Engineer: The target is a DUF2093 domain-containing protein from Hyphomicrobiales.

Target sequence: MNRFESPRSSEAVLRYLDGDYEIVKHGSFVSCAVTGAPIPLDELKYWSVARQEPYASGLISFERELEMNPELRSRKKA

Starting minibinder: MSKSDLRDFLEMLEAIYEYFELLLEAAEEDEDSEKDVEIFIRILQRMARSITREQRRLFEEFVRMLRAEYERWRRRKRRR

Predicted complex (target, then binder):
């Protein structure tokens, strides 16, 4: 028995679409654009079409949307 | 939808609602903050396109509820 496998699993390349995605390069996961965490393809639920970015969770996706919309200035009431 | 998927989705909705409430509270005191509510709802409407189909209808319903709540709030505030 001899394994020449690299220590990493194969990363997919996807094209993100409205409510769906297409596989450009086959693989088992993508990396969250914010945290770097691997996201198995069967667990991928959130992404940005405009930025072509996948996200590990809905909360991360929401926070990323706020960050990327500078028109929406955070207002803090003391 | 799995239990963990649902929990994650609801956590996102809870965070969105908390932010929406903060924006409405700010808009009580500052007319410029009212524009922030409009911008926020538009951001959410775009975000719906970037969610898996399984969750998108629920997300869109949630956004419609926020808009309806905002419109009721506007009507109460605007008496002119």
């Amino acid at each position: 028995m001899n394994r020449f496998e690299s220590p990493r699993s194969s990363e997919a390349v996807l094209r993100y679409l409205d409510g769906d995605y297409e596989i450009v390069k086959h693989g088992s996961f993508v990396s969250c654009a914010v945290t770097g965490a691997p996201i198995p393809l069967d667990e991928l639920k959130y992404w940005s079409v405009a930025r072509q970015e996948p996200y590990a969770s809905g909360l991360i996706s929401f926070e990323r949307e706020l960050e990327m919309n500078p028109e929406l200035r955070s207002r803090k009431k003391a | 939808m799995s239990k963990s998927d649902l929990r994650d989705f609801l956590e996102m909705l809870e965070a969105i609602y908390e932010y929406f409430e903060l924006l409405l509270e700010a808009a009580e005191e500052d007319e410029d903050s009212e524009k922030d509510v409009e911008i926020f709802i538009r951001i959410l409407q775009r975000m719906a396109r970037s969610i898996t189909r399984e969750q998108r209808r629920l997300f869109e319903e949630f956004v419609r509820m926020l808009r309806a709540e905002y419109e009721r709030w506007r009507r109460r505030k605007r008496r002119r």

Analyst: All structures and binding effects here are inferred by computation, not measured.

Engineer: The first trial is I39T. The binder's I39 rests against target E71 and L72.

Analyst: Predicted binding is unchanged, so the starting design remains the running best. The smaller threonine touches only L72, suggesting the E71 contact is dispensable.

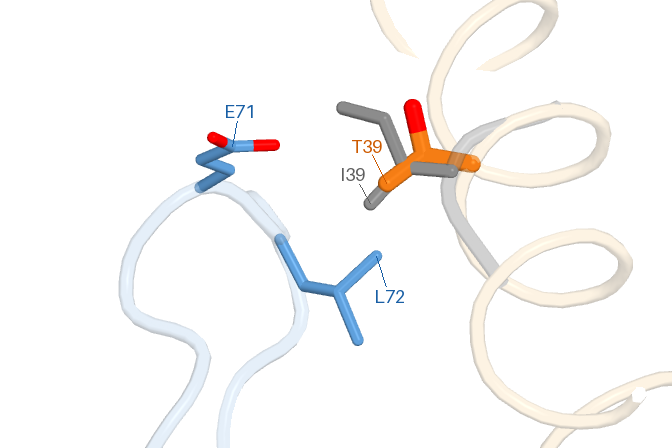
I39T beside target E71 and L72, with the old side chain gray, the new one orange and target residues blue. Throughout, dashed lines are the polar contacts of just the one model drawn; some don't hold up in repeat predictions, and the text doesn't count them.

Engineer: What about Y19F? That tyrosine, in the binder's first helix, lies against target F62, L66 and L72.

Analyst: The model rates it about the same. Phenylalanine keeps those contacts and reaches target R75 and K76, so the hydroxyl seems unnecessary on this hydrophobic patch.

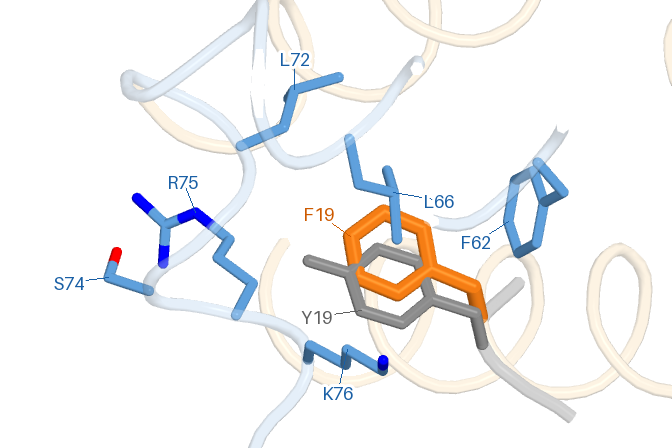
Y19F with target F62, L66, L72, R75 and K76.

Engineer: Next is M12P+E29I. Binder M12 touches target Y46 and G58, while E29 has no steady contact.

Analyst: The pair is predicted to diminish binding sharply. P12 keeps only G58, I29 makes no lasting contact, and binder D8 loses target S57 and G58. Proline cannot donate a backbone hydrogen bond and probably distorts the first helix, though this trial doesn't separate the substitutions.

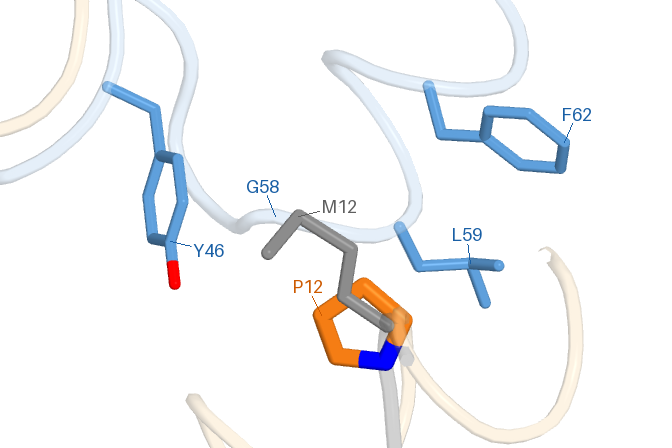
M12P with target Y46, G58, L59 and F62.

Engineer: And S50W+R53H? Binder S50 hydrogen-bonds to the backbone of target W47, and R53 forms a salt bridge with target D20.

Analyst: Binding is about as likely as before, by the model. Tryptophan keeps the backbone pairing, spreads over target W47 through A50 and hydrogen-bonds to D18. Histidine trades the salt bridge for a bond to the target's G19 backbone. The gains and losses may cancel.

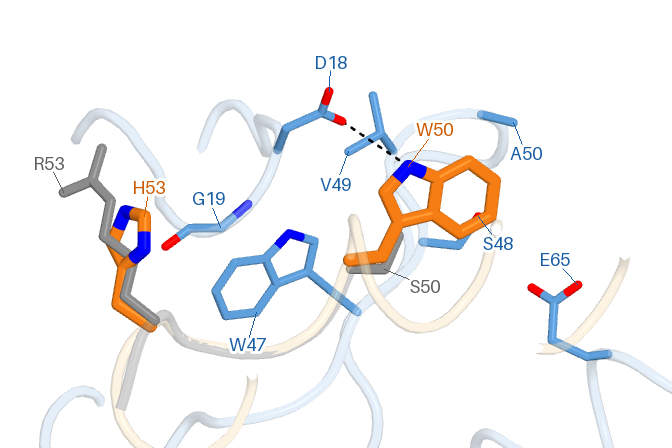
S50W+R53H with target D18, G19, W47, S48 and V49.

Engineer: What does E29I do alone, at that binder position without a steady contact?

Analyst: It leaves predicted binding level, and isoleucine finds no partner either. That points to the proline as the cause of the earlier drop.

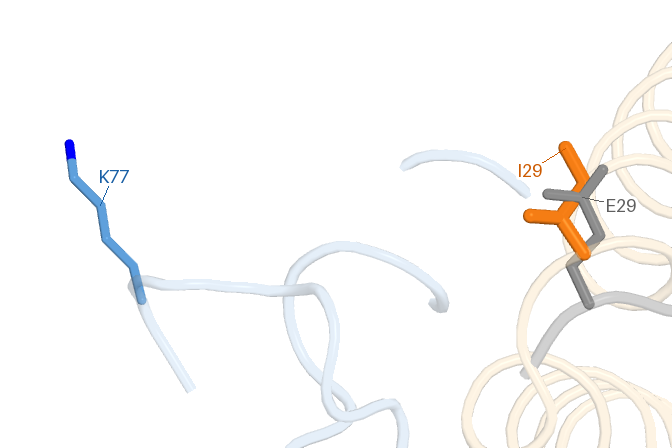
E29I with target K77.

Engineer: Now M12Q+M47K. Binder M12 meets target Y46 and G58; M47, in the second helix, meets target S61, F62 and E65.

Analyst: The prediction hardly moves. Lysine's long chain preserves the packing and adds a hydrogen bond to S61. Glutamine loses Y46 just as proline did, so proline's problem is more plausibly its backbone effect.

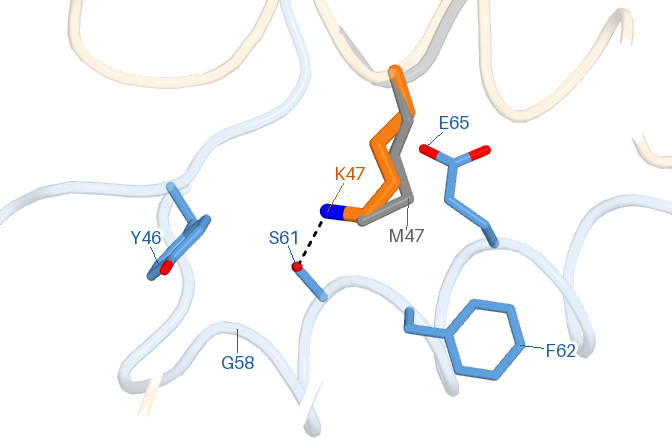
M47K with target S61, F62 and E65.

Engineer: How about R49Y+R53A? Binder R49 touches target D18 and pairs with the G19 backbone, while R53 bridges to target D20.

Analyst: The model sees no real difference. Tyrosine still touches D18, and alanine takes over the backbone bond to G19. Neither arginine seems essential.

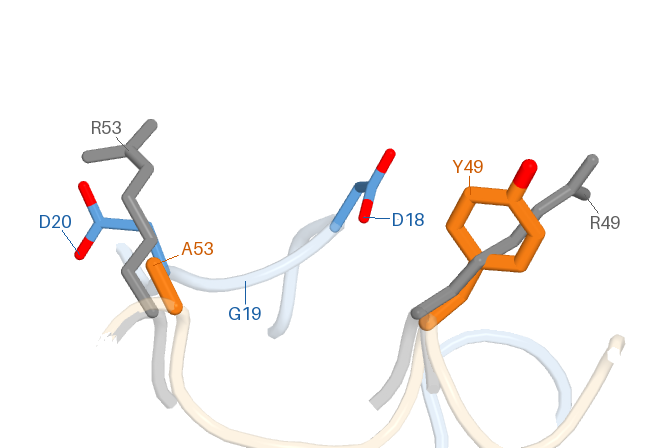
R49Y+R53A with target D18, G19 and D20.

Engineer: Then T52S+Q55L. In the binder's loop, T52 bonds to the backbone of target K45 and touches K45 and W47. Q55, in the third helix, hydrogen-bonds to target Y46.

Analyst: This is predicted to boost binding and becomes the running best. Serine keeps threonine's contacts, leucine gives up the Y46 bond to lie against K45, and binder E54 gains a salt bridge to K45. Lysine offers both a greasy stem and a charged tip, so engaging both may help, but neither substitution can be credited alone.

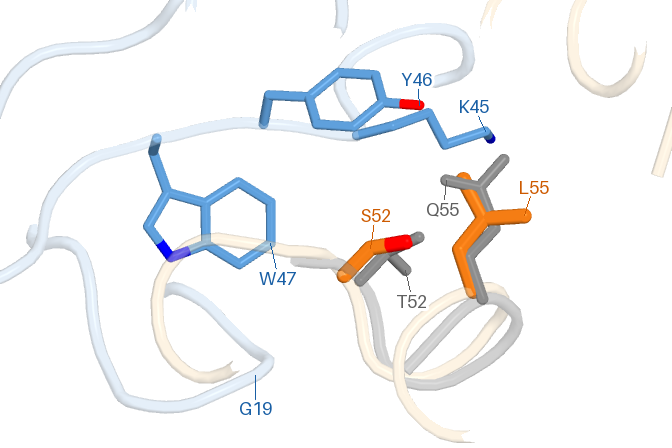
T52S+Q55L with target K45, Y46 and W47.

Engineer: On that new base, what about I43M? Binder I43 touches target N69 and L72.

Analyst: Predicted binding holds steady. Flexible methionine leaves L72, keeps N69 and reaches target F62, E65 and L66, but the wider contact brings no evident advantage.

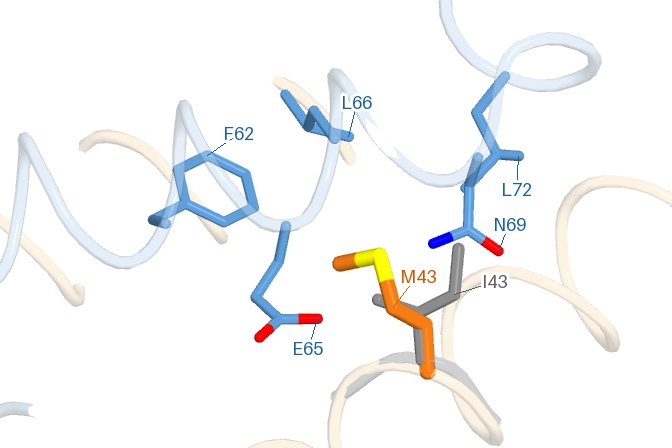
I43M with target F62, E65, L66, N69 and L72.

Engineer: Next, F40T+L55F. Binder F40 covers target F62, L66 and L72, and L55 rests on target K45.

Analyst: By the model, the pair is no more or less likely to bind. Threonine only grazes L72, while F55 stays on K45. Binder D32 and D36 pick up contacts around target R73 and S74, which may offset the lost packing.

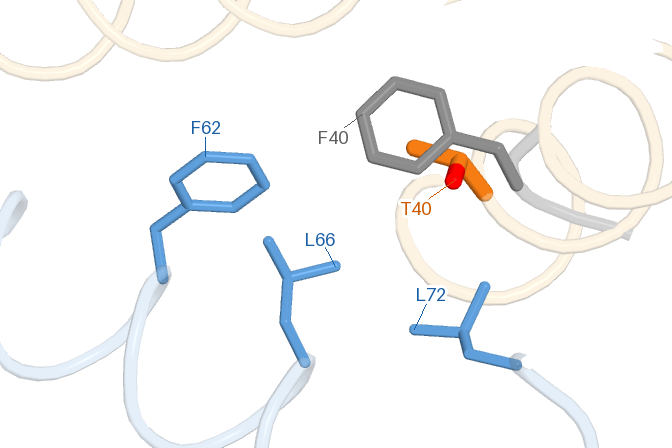
F40T with target F62, L66 and L72.

Engineer: And R49K? The binder's arginine sits against target D18.

Analyst: No change in binding is predicted. Lysine retains both the positive charge and the D18 contact.

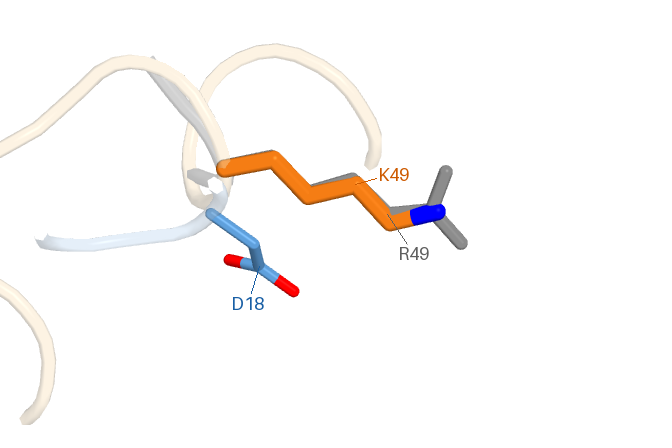
R49K with target D18.

Engineer: What of D32E? Binder D32 has no steady partner on the target.

Analyst: The model treats it as neutral. Glutamate carries the same charge a little farther out and still finds no lasting contact.

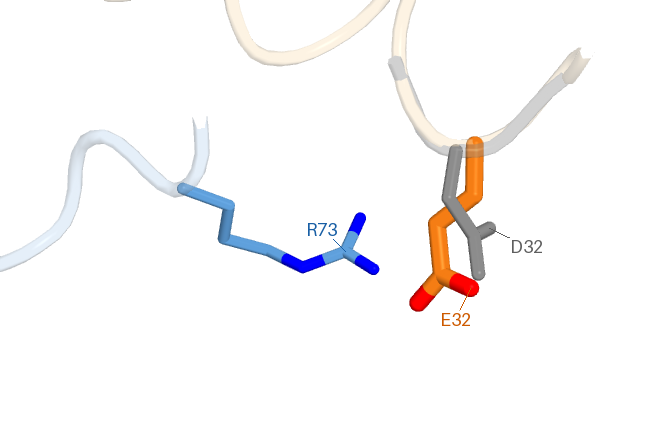
D32E with target R73.

Engineer: Now D8Q+A15K. Binder D8 touches target S57 and hydrogen-bonds to the G58 backbone; A15 sits against target F62.

Analyst: This design is less likely to bind, by the model. Glutamine loses the bond and merely brushes the surface, and lysine meets target L59 instead of F62. Binder Y19 also loses target L72. Removing a polar anchor or putting a long charged chain beside hydrophobic residues could each be responsible.

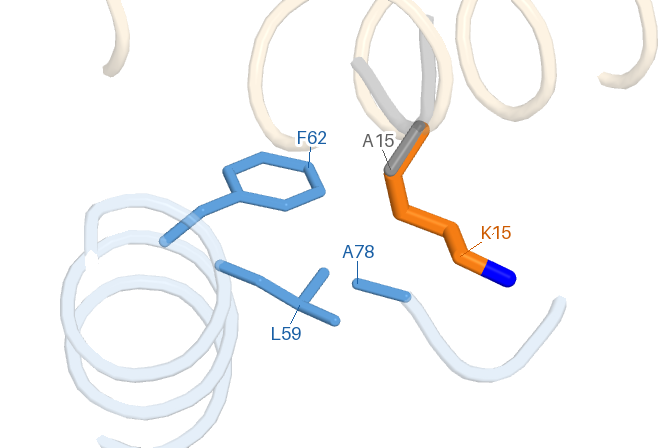
A15K with target L59 and F62.

Engineer: How does F9T+I16L fare? Binder F9 only grazes target Y46, and I16 rests on target F62.

Analyst: It is predicted to diminish binding greatly. Threonine hydrogen-bonds to Y46 and leucine still meets F62, but binder A15 loses F62 and F40 loses target L66 and L72. The contacts don't fully explain this, since the design with F40T tolerates similar losses. F9 may support the binder's own fold, or leucine may fit poorly.

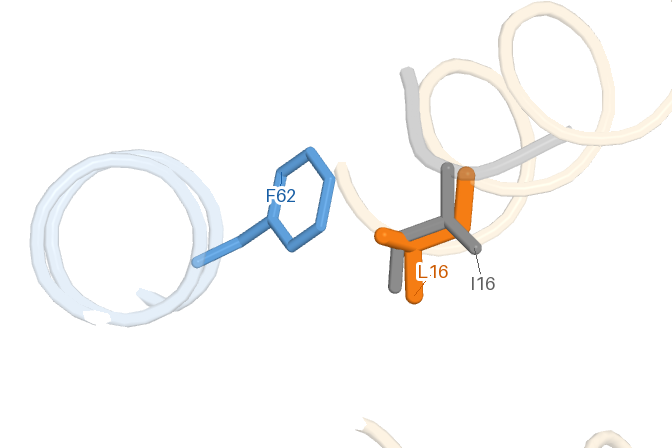
I16L with target F62.

Engineer: Y19F comes up again, on the present running best, where the binder's tyrosine touches target F62, L66 and L72.

Analyst: Predicted binding again stays level. The ring keeps L66 and L72, loses F62 and reaches target K76. Either aromatic residue appears to serve.

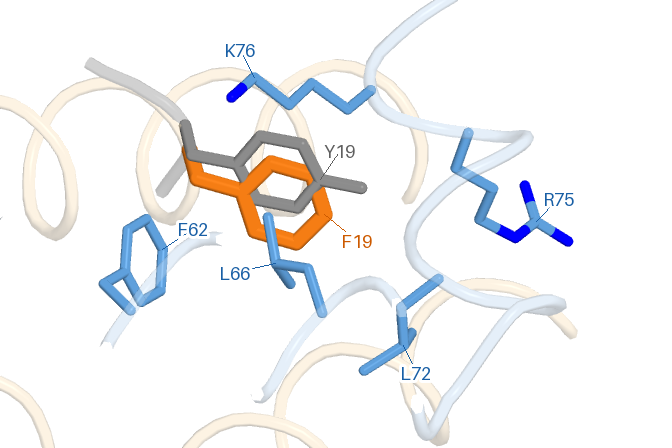
Y19F with target F62, L66, L72 and K76.

Engineer: What about I16M, at the binder's isoleucine against target F62?

Analyst: The model finds it equivalent, and methionine keeps the contact. Isoleucine is therefore not required, which leans suspicion toward F9T in the earlier pair without clearing leucine.

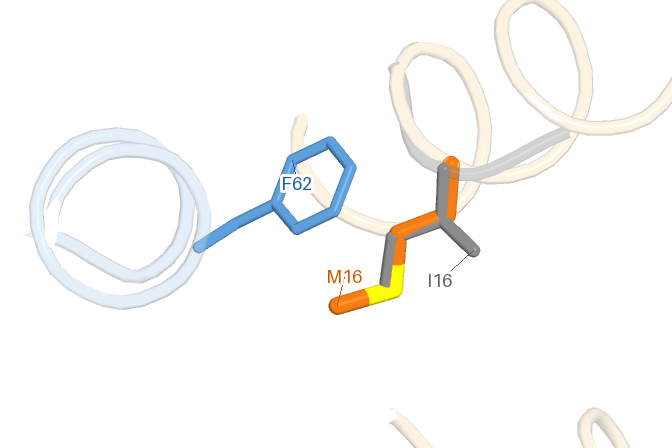
I16M with target F62.

Engineer: Next is I43M+E54Q. Binder I43 touches target N69 and L72, and E54 has the salt bridge to target K45.

Analyst: The pair leaves binding about as likely, by the model. Methionine again reaches target F62, E65 and L66, while glutamine scarcely meets K45. The salt bridge thus seems an unlikely sole explanation for the gain from T52S+Q55L.

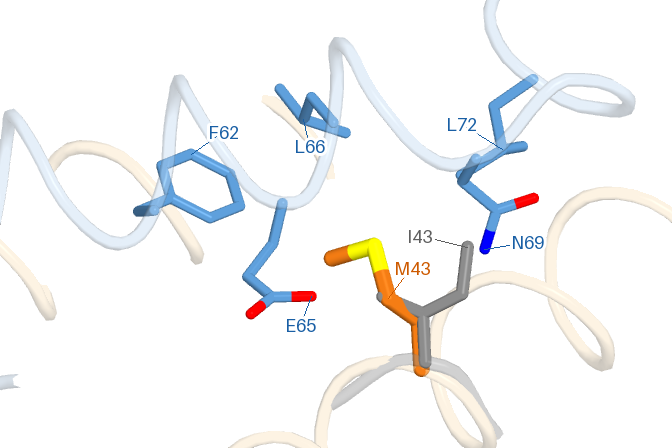
I43M with target F62, E65, L66 and N69.

Engineer: And S50N? The binder's serine hydrogen-bonds to the backbone of target W47.

Analyst: Asparagine is predicted to boost binding, making this the running best. It keeps the backbone pairing, packs against target W47 and S48, and hydrogen-bonds to target E65 and the V49 backbone. Its amide probably suits these polar partners. Tryptophan, tried alongside R53H, adds packing without those bonds and shows no gain.

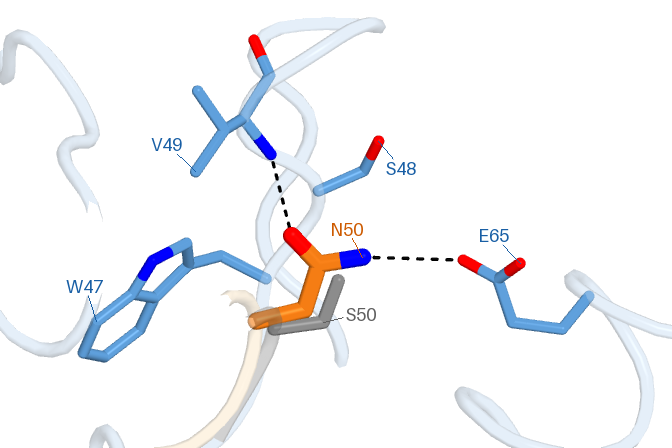
S50N with target W47, S48, V49 and E65.

Engineer: Which design is best overall?

Analyst: The one carrying S50N+T52S+Q55L, which is more likely to bind than the start, by the model, and has a confidently predicted interface.

Final sequence: MSKSDLRDFLEMLEAIYEYFELLLEAAEEDEDSEKDVEIFIRILQRMARNISRELRRLFEEFVRMLRAEYERWRRRKRRR

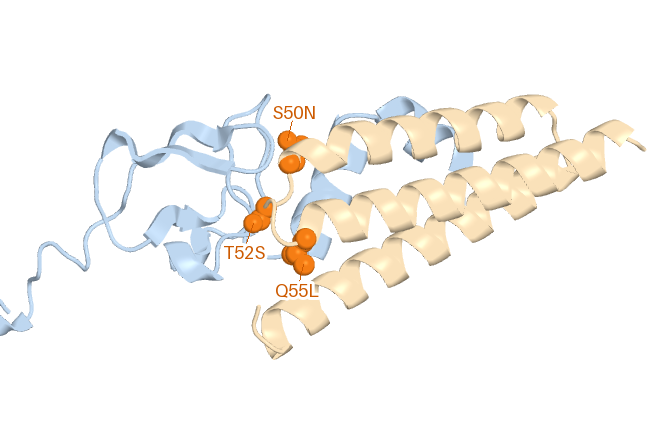
The final complex, with the target pale blue, the binder pale orange and the substituted side chains as orange spheres.

Engineer: What does this target want from a binder?

Analyst: The predictions favor covering two regions. One is the hydrophobic patch of target F62, L66 and L72, met by a small residue at binder position 15, isoleucine or methionine at 16 and 43, and an aromatic ring at 19. Binder F40 and M47 also pack there, though each is replaceable in the pair tried.

The other is the target loop from K45 to V49, where both predicted gains arise. There the model favors backbone pairing from binder positions 50 and 52, asparagine at 50 to bond with target V49 and E65, and serine at 52 together with leucine at 55 against target K45. Binder positions 29, 32, 39, 49 and 53 look permissive.

The predictions also favor an intact first helix, with binder D8 bonded to the target's G58 backbone. They argue against proline at 12 and the pairs D8Q+A15K and F9T+I16L, and suggest that extra contacts alone are no sign of better binding.